User: A tyrosine on a strand of the RnfH family protein from Pseudomonadota lies against the first helix of a 93-residue minibinder. I want to understand what this site asks of a partner.

The target sequence is MGDALLLACCVMQSDYRLLHYDLDLVLPCTLESVLLALQSRGWIDSDQRYGYAVYGRRVKGADLLYPGDRLDCVLDLSSTPIERRRALALKRKNR

The starting binder is MSAEELVKEFLLEELDILVKKNPKENPSGKPFKEALEIFLAYKLNMIYEEIEEMPLSKKEKKERKKEAKKALKKEAKKAVKDFIKLLKKKEKQ

The two are predicted to dock like this:
């Protein structure tokens, strides 16, 4: 069993406030493992769409998180006018 | 697509929402600044990913990313300044 270390997590709320958490985990571990830990503690809402980043660099489920990282959970504003314009541009390209 | 156009497409409406939907935070306070920094860093990396998909050389992609970062910082400062001015007008009424 490896040493448990703290992973700092910032979870953006629906009102765009940040809640800060420390997770005690065996690191490095995958983002997927971190998200399960956050969900099991009720610290992240599994019904909300989040983007995930470490110091602004986007991370995905299989990516590893290391000691000293801070995971930022950013609300995904997928229904924005910008996203709609991208979707329309894609439809025109495929016509 | 230019760096300025990418910033406008990915950021401006969402930045306005973020700034206005944080009603209990002082715009000059540390909690608001931290949320803004996290949001902007996330959005900048979305723009970087868009630039990486362009048919450009490695050198041209690096220059476009540098320009996008500059444009993002400029637009973010403007949005925050405009919001602070709006708050000050409401206080005087």
């Amino acid at each position: 069993m490896g040493d448990a270390l703290l992973l700092a997590c910032c979870v953006m709320q629906s009102d765009y406030r940040l809640l800060h958490y420390d997770l005690d985990l065996v690191l490095p571990c995958t983002l997927e493992s971190v998200l399960l830990a956050l969900q099991s503690r009720g610290w992240i809402d599994s019904d909300q769409r989040y983007g995930y980043a470490v110091y602004g660099r986007r991370v995905k489920g299989a990516d590893l998180l290391y000691p000293g990282d801070r995971l930022d959970c950013v609300l995904d504003l997928s229904s924005t006018p910008i996203e709609r314009r991208r979707a329309l541009a894609l439809k025109r390209k495929n016509r | 697509m230019s760096a300025e156009e990418l910033v406008k497409e990915f950021l401006l409406e969402e930045l306005d929402i973020l700034v206005k939907k944080n009603p209990k935070e002082n715009p000059s306070g540390k909690p608001f600044k931290e949320a803004l920094e996290i949001f902007l860093a996330y959005k900048l990396n979305m723009i970087y990913e868009e630039i990486e998909e362009m048919p450009l050389s490695k050198k041209e992609k690096k220059e476009r990313k540098k320009e996008a970062k500059k444009a993002l910082k400029k637009e973010a400062k403007k949005a925050v300044k405009d919001f602070i001015k709006l708050l000050k007008k409401k206080e005087k009424q």

Expert: All structures and outcomes here are computed predictions, not measurements. The tyrosine is target Tyr16, met by Leu18 and Lys21 of binder helix 1. Binder helix 2 runs from target Leu18 and Arg70, across Val74, to Arg58.

User: Tell me if E34P compromises binding.

Expert: Yes, predicted binding is compromised. Binder Glu34, in helix 2, rests on target Leu18, hydrogen-bonds to His20 and forms a salt bridge with Arg70. The variant has no reliable pose. Proline cannot make those polar contacts and may also distort the helix.

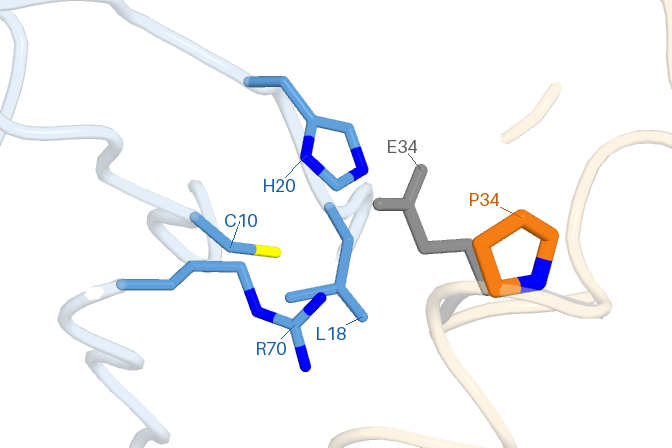
E34P near target Leu18, His20 and Arg70, with the old side chain gray, the new one orange and target residues blue. Throughout, dashed lines are the polar contacts of just the one model drawn; a bond that most other predictions lack is treated as absent in the text.

User: If we swap in K21R, does the binder hold onto the target any differently?

Expert: Not really; the modelled hold is about the same. Both side chains lie against target Tyr16 from helix 1, and both are long and positive. The start remains the running best.

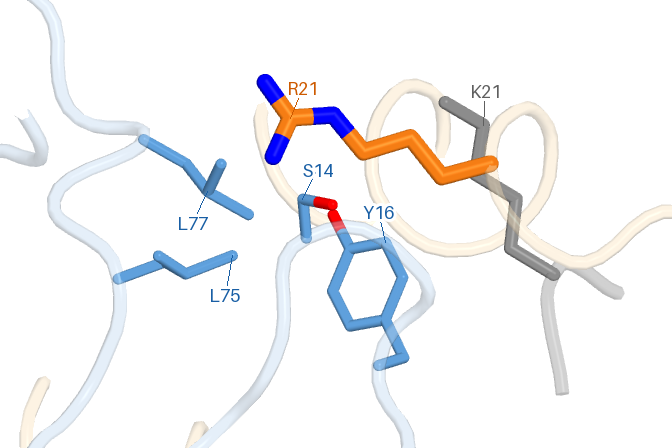
K21R beside target Ser14, Tyr16, Leu75 and Leu77.

User: What does E14D/L18I/K21E do to binding?

Expert: Nothing notable; predicted binding holds steady, and these helix 1 mutations are not kept. Binder Glu14 leans on target Leu77, whereas the shorter Asp14 only grazes Leu77 and Ser78. The pose shifts, but binder Ile18 and Glu21 still meet target Tyr16.

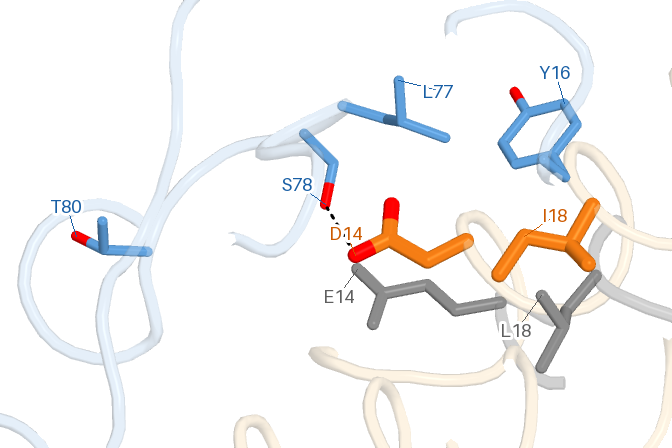
E14D and L18I with target Tyr16, Leu77 and Ser78.

User: If E14L were the only difference from the running best, would binding remain the same?

Expert: No, it is expected to decrease. Leucine might seem a natural neighbour for target Leu77, yet the variant cannot be placed with confidence. Binder Glu14's contact with that leucine doesn't explain the loss.

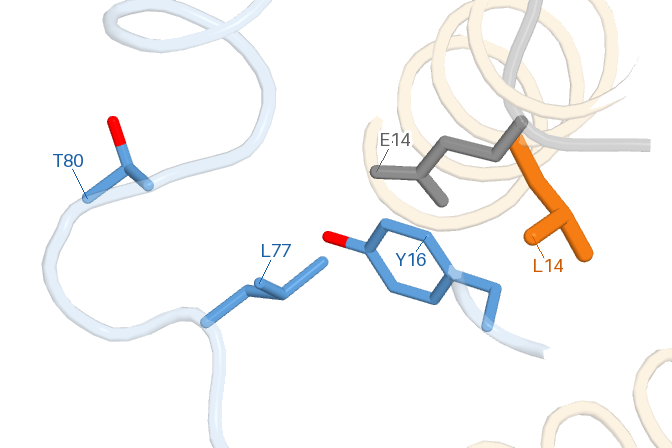
E14L near target Tyr16, Leu77 and Thr80.

User: Tell me if E34S compromises binding.

Expert: Yes, computed binding is weaker, and the pose is uncertain. Serine is uncharged and probably too short to replace binder Glu34's links to target His20 and Arg70.

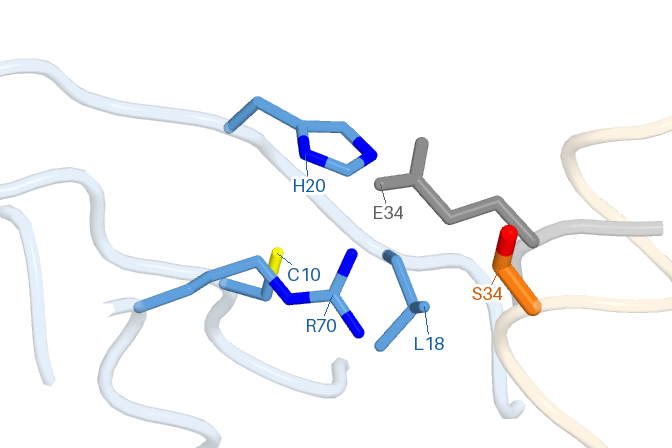
E34S with target Leu18, His20 and Arg70.

User: With E49N swapped in, does the binder hold on any differently?

Expert: Yes, it is predicted to lose some hold. Binder Glu49, in helix 2, lies against target Arg58 and pairs with its charge. Asparagine gives no dependable pose, plausibly because a shorter, neutral side chain cannot keep that salt bridge.

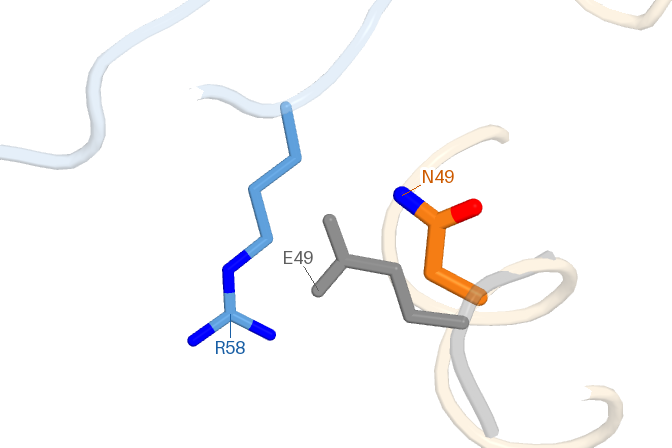
E49N beside target Arg58.

User: What does E34R do to binding?

Expert: It weakens predicted binding and leaves the placement unresolved. Binder Glu34's attraction to target Arg70 would become repulsion. Since proline and serine also fall short, losing the acid may be the common cause.

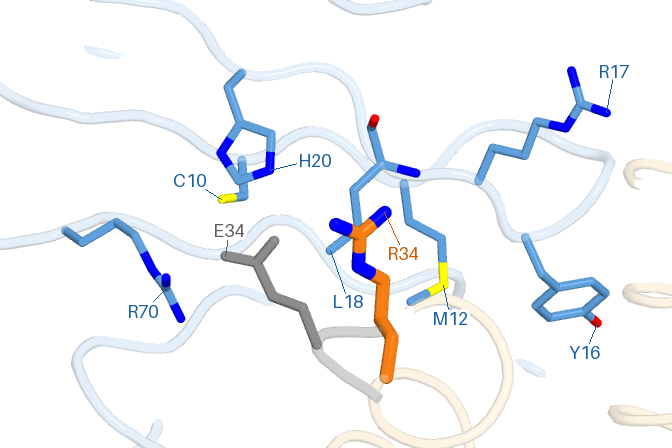
E34R laid onto the earlier design's pose, near target Leu18, His20 and Arg70.

User: If L18F were the only change, would binding remain the same?

Expert: No, it is predicted to increase. Binder Phe18 meets target Tyr16 as leucine does, but an aromatic ring probably offers the tyrosine a broader face. In helix 2, binder Phe39 now reaches target Tyr16 too, and binder Tyr42 touches and hydrogen-bonds to target Asp76. L18F joins the running best.

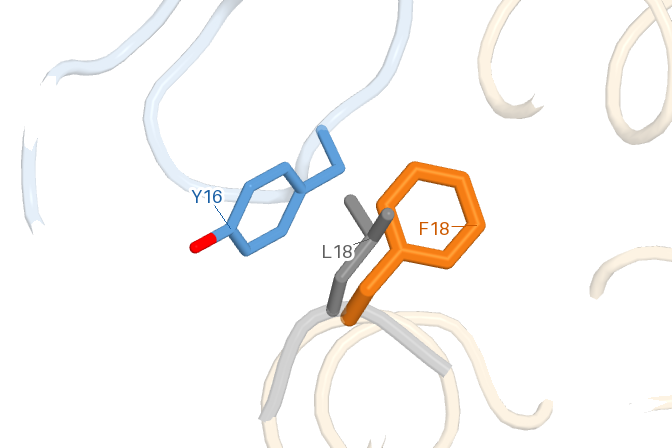
L18F beside target Tyr16.

User: Tell me if K43E compromises binding.

Expert: Yes, severely, according to the prediction. Binder Lys43, in helix 2, hydrogen-bonds to target Ser78, while the glutamate variant finds no convincing pose. A likely reason is that it gives up that bond and brings negative charge near target Asp76.

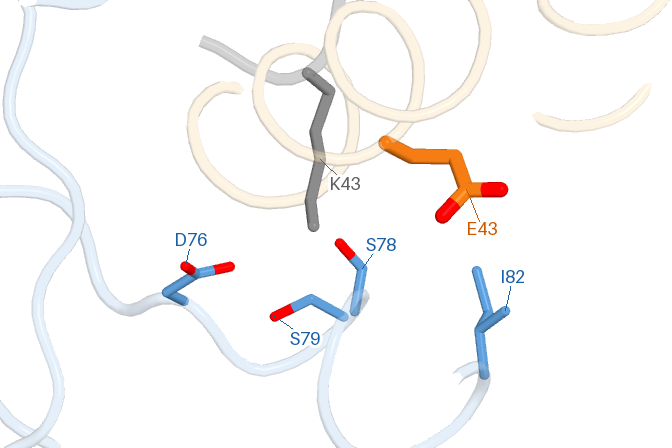
K43E laid onto the earlier design's pose, near target Asp76, Ser78 and Ser79.

User: If we swap in F10Y/A35Y/A41G, does the hold change?

Expert: Yes, the modelled hold loosens. Binder Phe10, in helix 1, contacts target Ile82. In helix 2, binder Ala35 sits on target Leu18, and binder Ala41 brushes target Gly56. The variant's pose is unreliable. Tyr35 could crowd the interface and Gly41 could destabilize the binder's helix, but this step cannot separate the mutations.

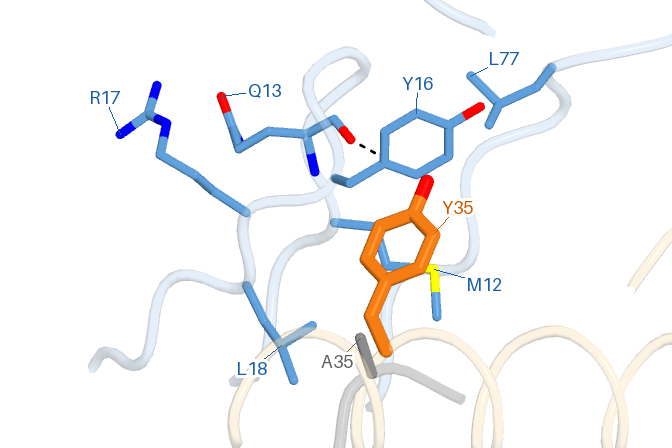
A35Y among target Met12, Tyr16, Arg17 and Leu18.

User: What does A35V do to binding?

Expert: It greatly weakens predicted binding, with no trustworthy pose. Binder Ala35 apparently fits so closely against target Leu18 that a branched side chain has no room. Valine also suits helices less well than alanine.

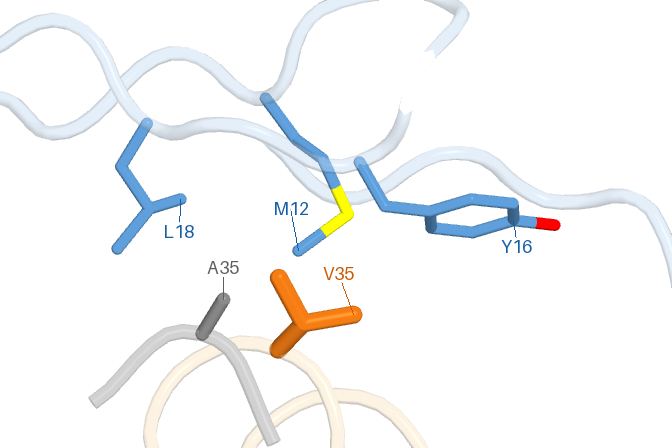
A35V laid onto the earlier design's pose, with target Met12, Tyr16 and Leu18.

User: If I17K were the only difference from the running best, would binding stay the same?

Expert: No, it is expected to fall sharply. Binder Ile17, in helix 1, gives target Tyr16 a nonpolar surface to rest on. The lysine variant has no clear placement, perhaps because a flexible, charged side chain covers the ring poorly from here.

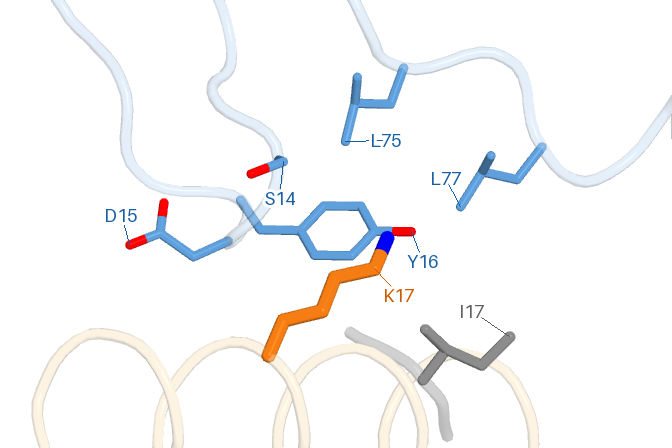
I17K laid onto the earlier design's pose, near target Tyr16, Leu75 and Leu77.

User: Tell me if F10I/F18I/E34L compromises binding.

Expert: Yes, computed binding is far weaker, and the pose is in doubt. The binder gives up the rings that meet target Ile82 and Tyr16, along with the acid that pairs with target Arg70. Earlier steps make binder positions 18 and 34 suspects, but no single mutation can be blamed.

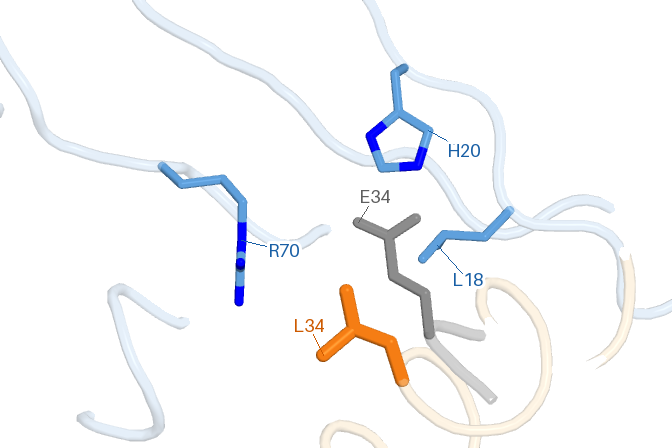
E34L with target Leu18, His20 and Arg70.

User: If we swap in A41S/N45S/M46K, does the binder hold on any differently?

Expert: Yes, it is predicted to hold on better, and all three helix 2 mutations enter the running best. Binder Ser41 skims target Gly56, as alanine does. Binder Ser45 loses asparagine's hydrogen bond to the Gly56 backbone but stays against target Arg58. Binder Lys46 keeps methionine's contact with Arg58, despite their like charges, and adds a salt bridge to target Asp76. Elsewhere, binder Phe39 gains target Met12, and binder Glu50 gains target Pro81. The new salt bridge may contribute, though nothing isolates it.

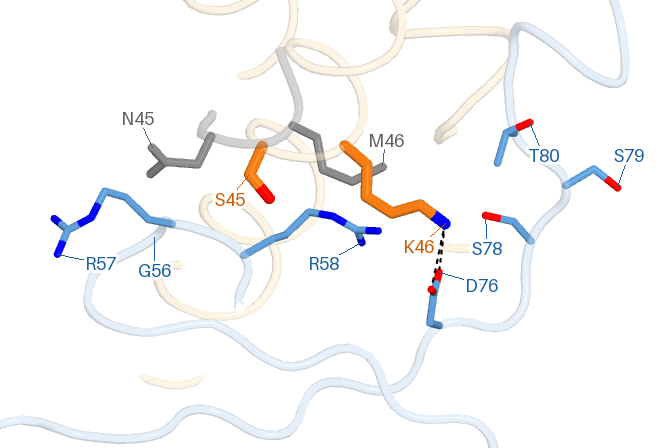
M46K and N45S near target Gly56, Arg58, Asp76 and Ser78.

User: What does E49Q do to binding?

Expert: It weakens modelled binding greatly, leaving no credible pose. Glutamine is nearly the size of binder Glu49 but cannot form its salt bridge with target Arg58. Together with E49N, this suggests that the charge is what matters.

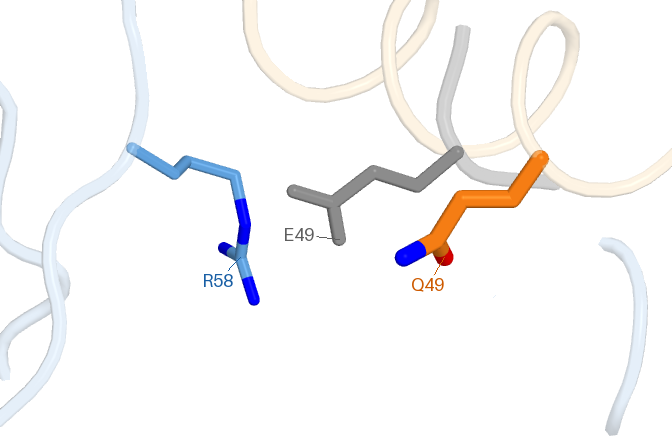
E49Q laid onto the earlier design's pose, beside target Arg58.

User: If N22M were the only difference, would binding remain the same?

Expert: No, a large increase is predicted. Binder Asn22, in the loop after helix 1, has no consistent contact, whereas Met22 lies against target Tyr16 and Arg17. Its long, nonpolar side chain probably extends the cluster around the tyrosine. Binder Pro23 also gains target Asp15, and binder Phe39 gains target Val74. In exchange, binder Glu14, Glu34 and Ile38 lose their respective links to target Ser78, His20 and Cys10. N22M is carried forward.

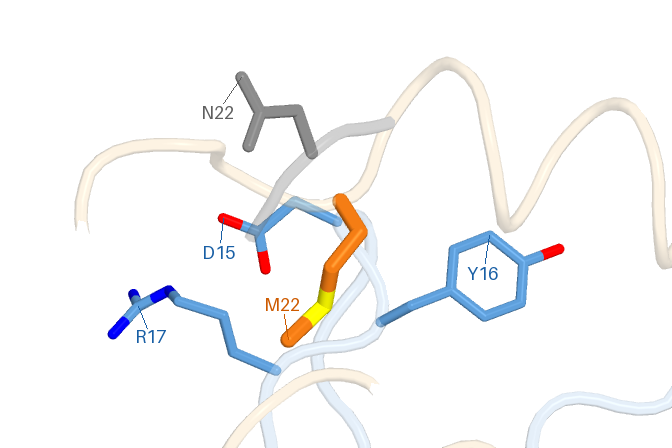
N22M with target Asp15, Tyr16 and Arg17.

User: Which design is best overall?

Expert: The one carrying L18F/N22M/A41S/N45S/M46K. Its predicted binding is far better than the start's, and its interface is modelled with confidence.

Its sequence is MSAEELVKEFLLEELDIFVKKMPKENPSGKPFKEALEIFLSYKLSKIYEEIEEMPLSKKEKKERKKEAKKALKKEAKKAVKDFIKLLKKKEKQ

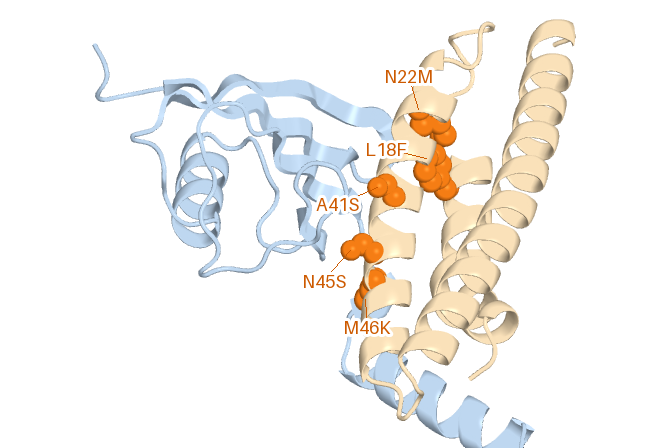
The whole final complex, with the target pale blue, the binder pale orange and side chains that differ from the start as orange spheres.

User: What does this target want from a binder?

Expert: The predictions favor nonpolar cover for target Tyr16, supplied by binder Ile17, an aromatic Phe18, Met22 and Phe39. Binder position 21 accepts either lysine or arginine. Along helix 2, they favor a small Ala35 against target Leu18. Binder Ile38 and Tyr42 also lie across the target's strands, though they and Phe39 are never varied.

The favored charges are an acid at binder position 49 for target Arg58, and lysine at 43 near target Asp76. Binder Lys46 pairs with Asp76 too, but its benefit appears only as part of a group. Binder Glu14, which finally hydrogen-bonds to the backbone of target Leu77, is preferred to leucine. Binder Glu34 outperforms every replacement tried, although it is not among the final interface contacts.

The predictions argue against enlarging binder Ala35, putting lysine at 17, reversing the charge of Lys43 or neutralizing Glu49.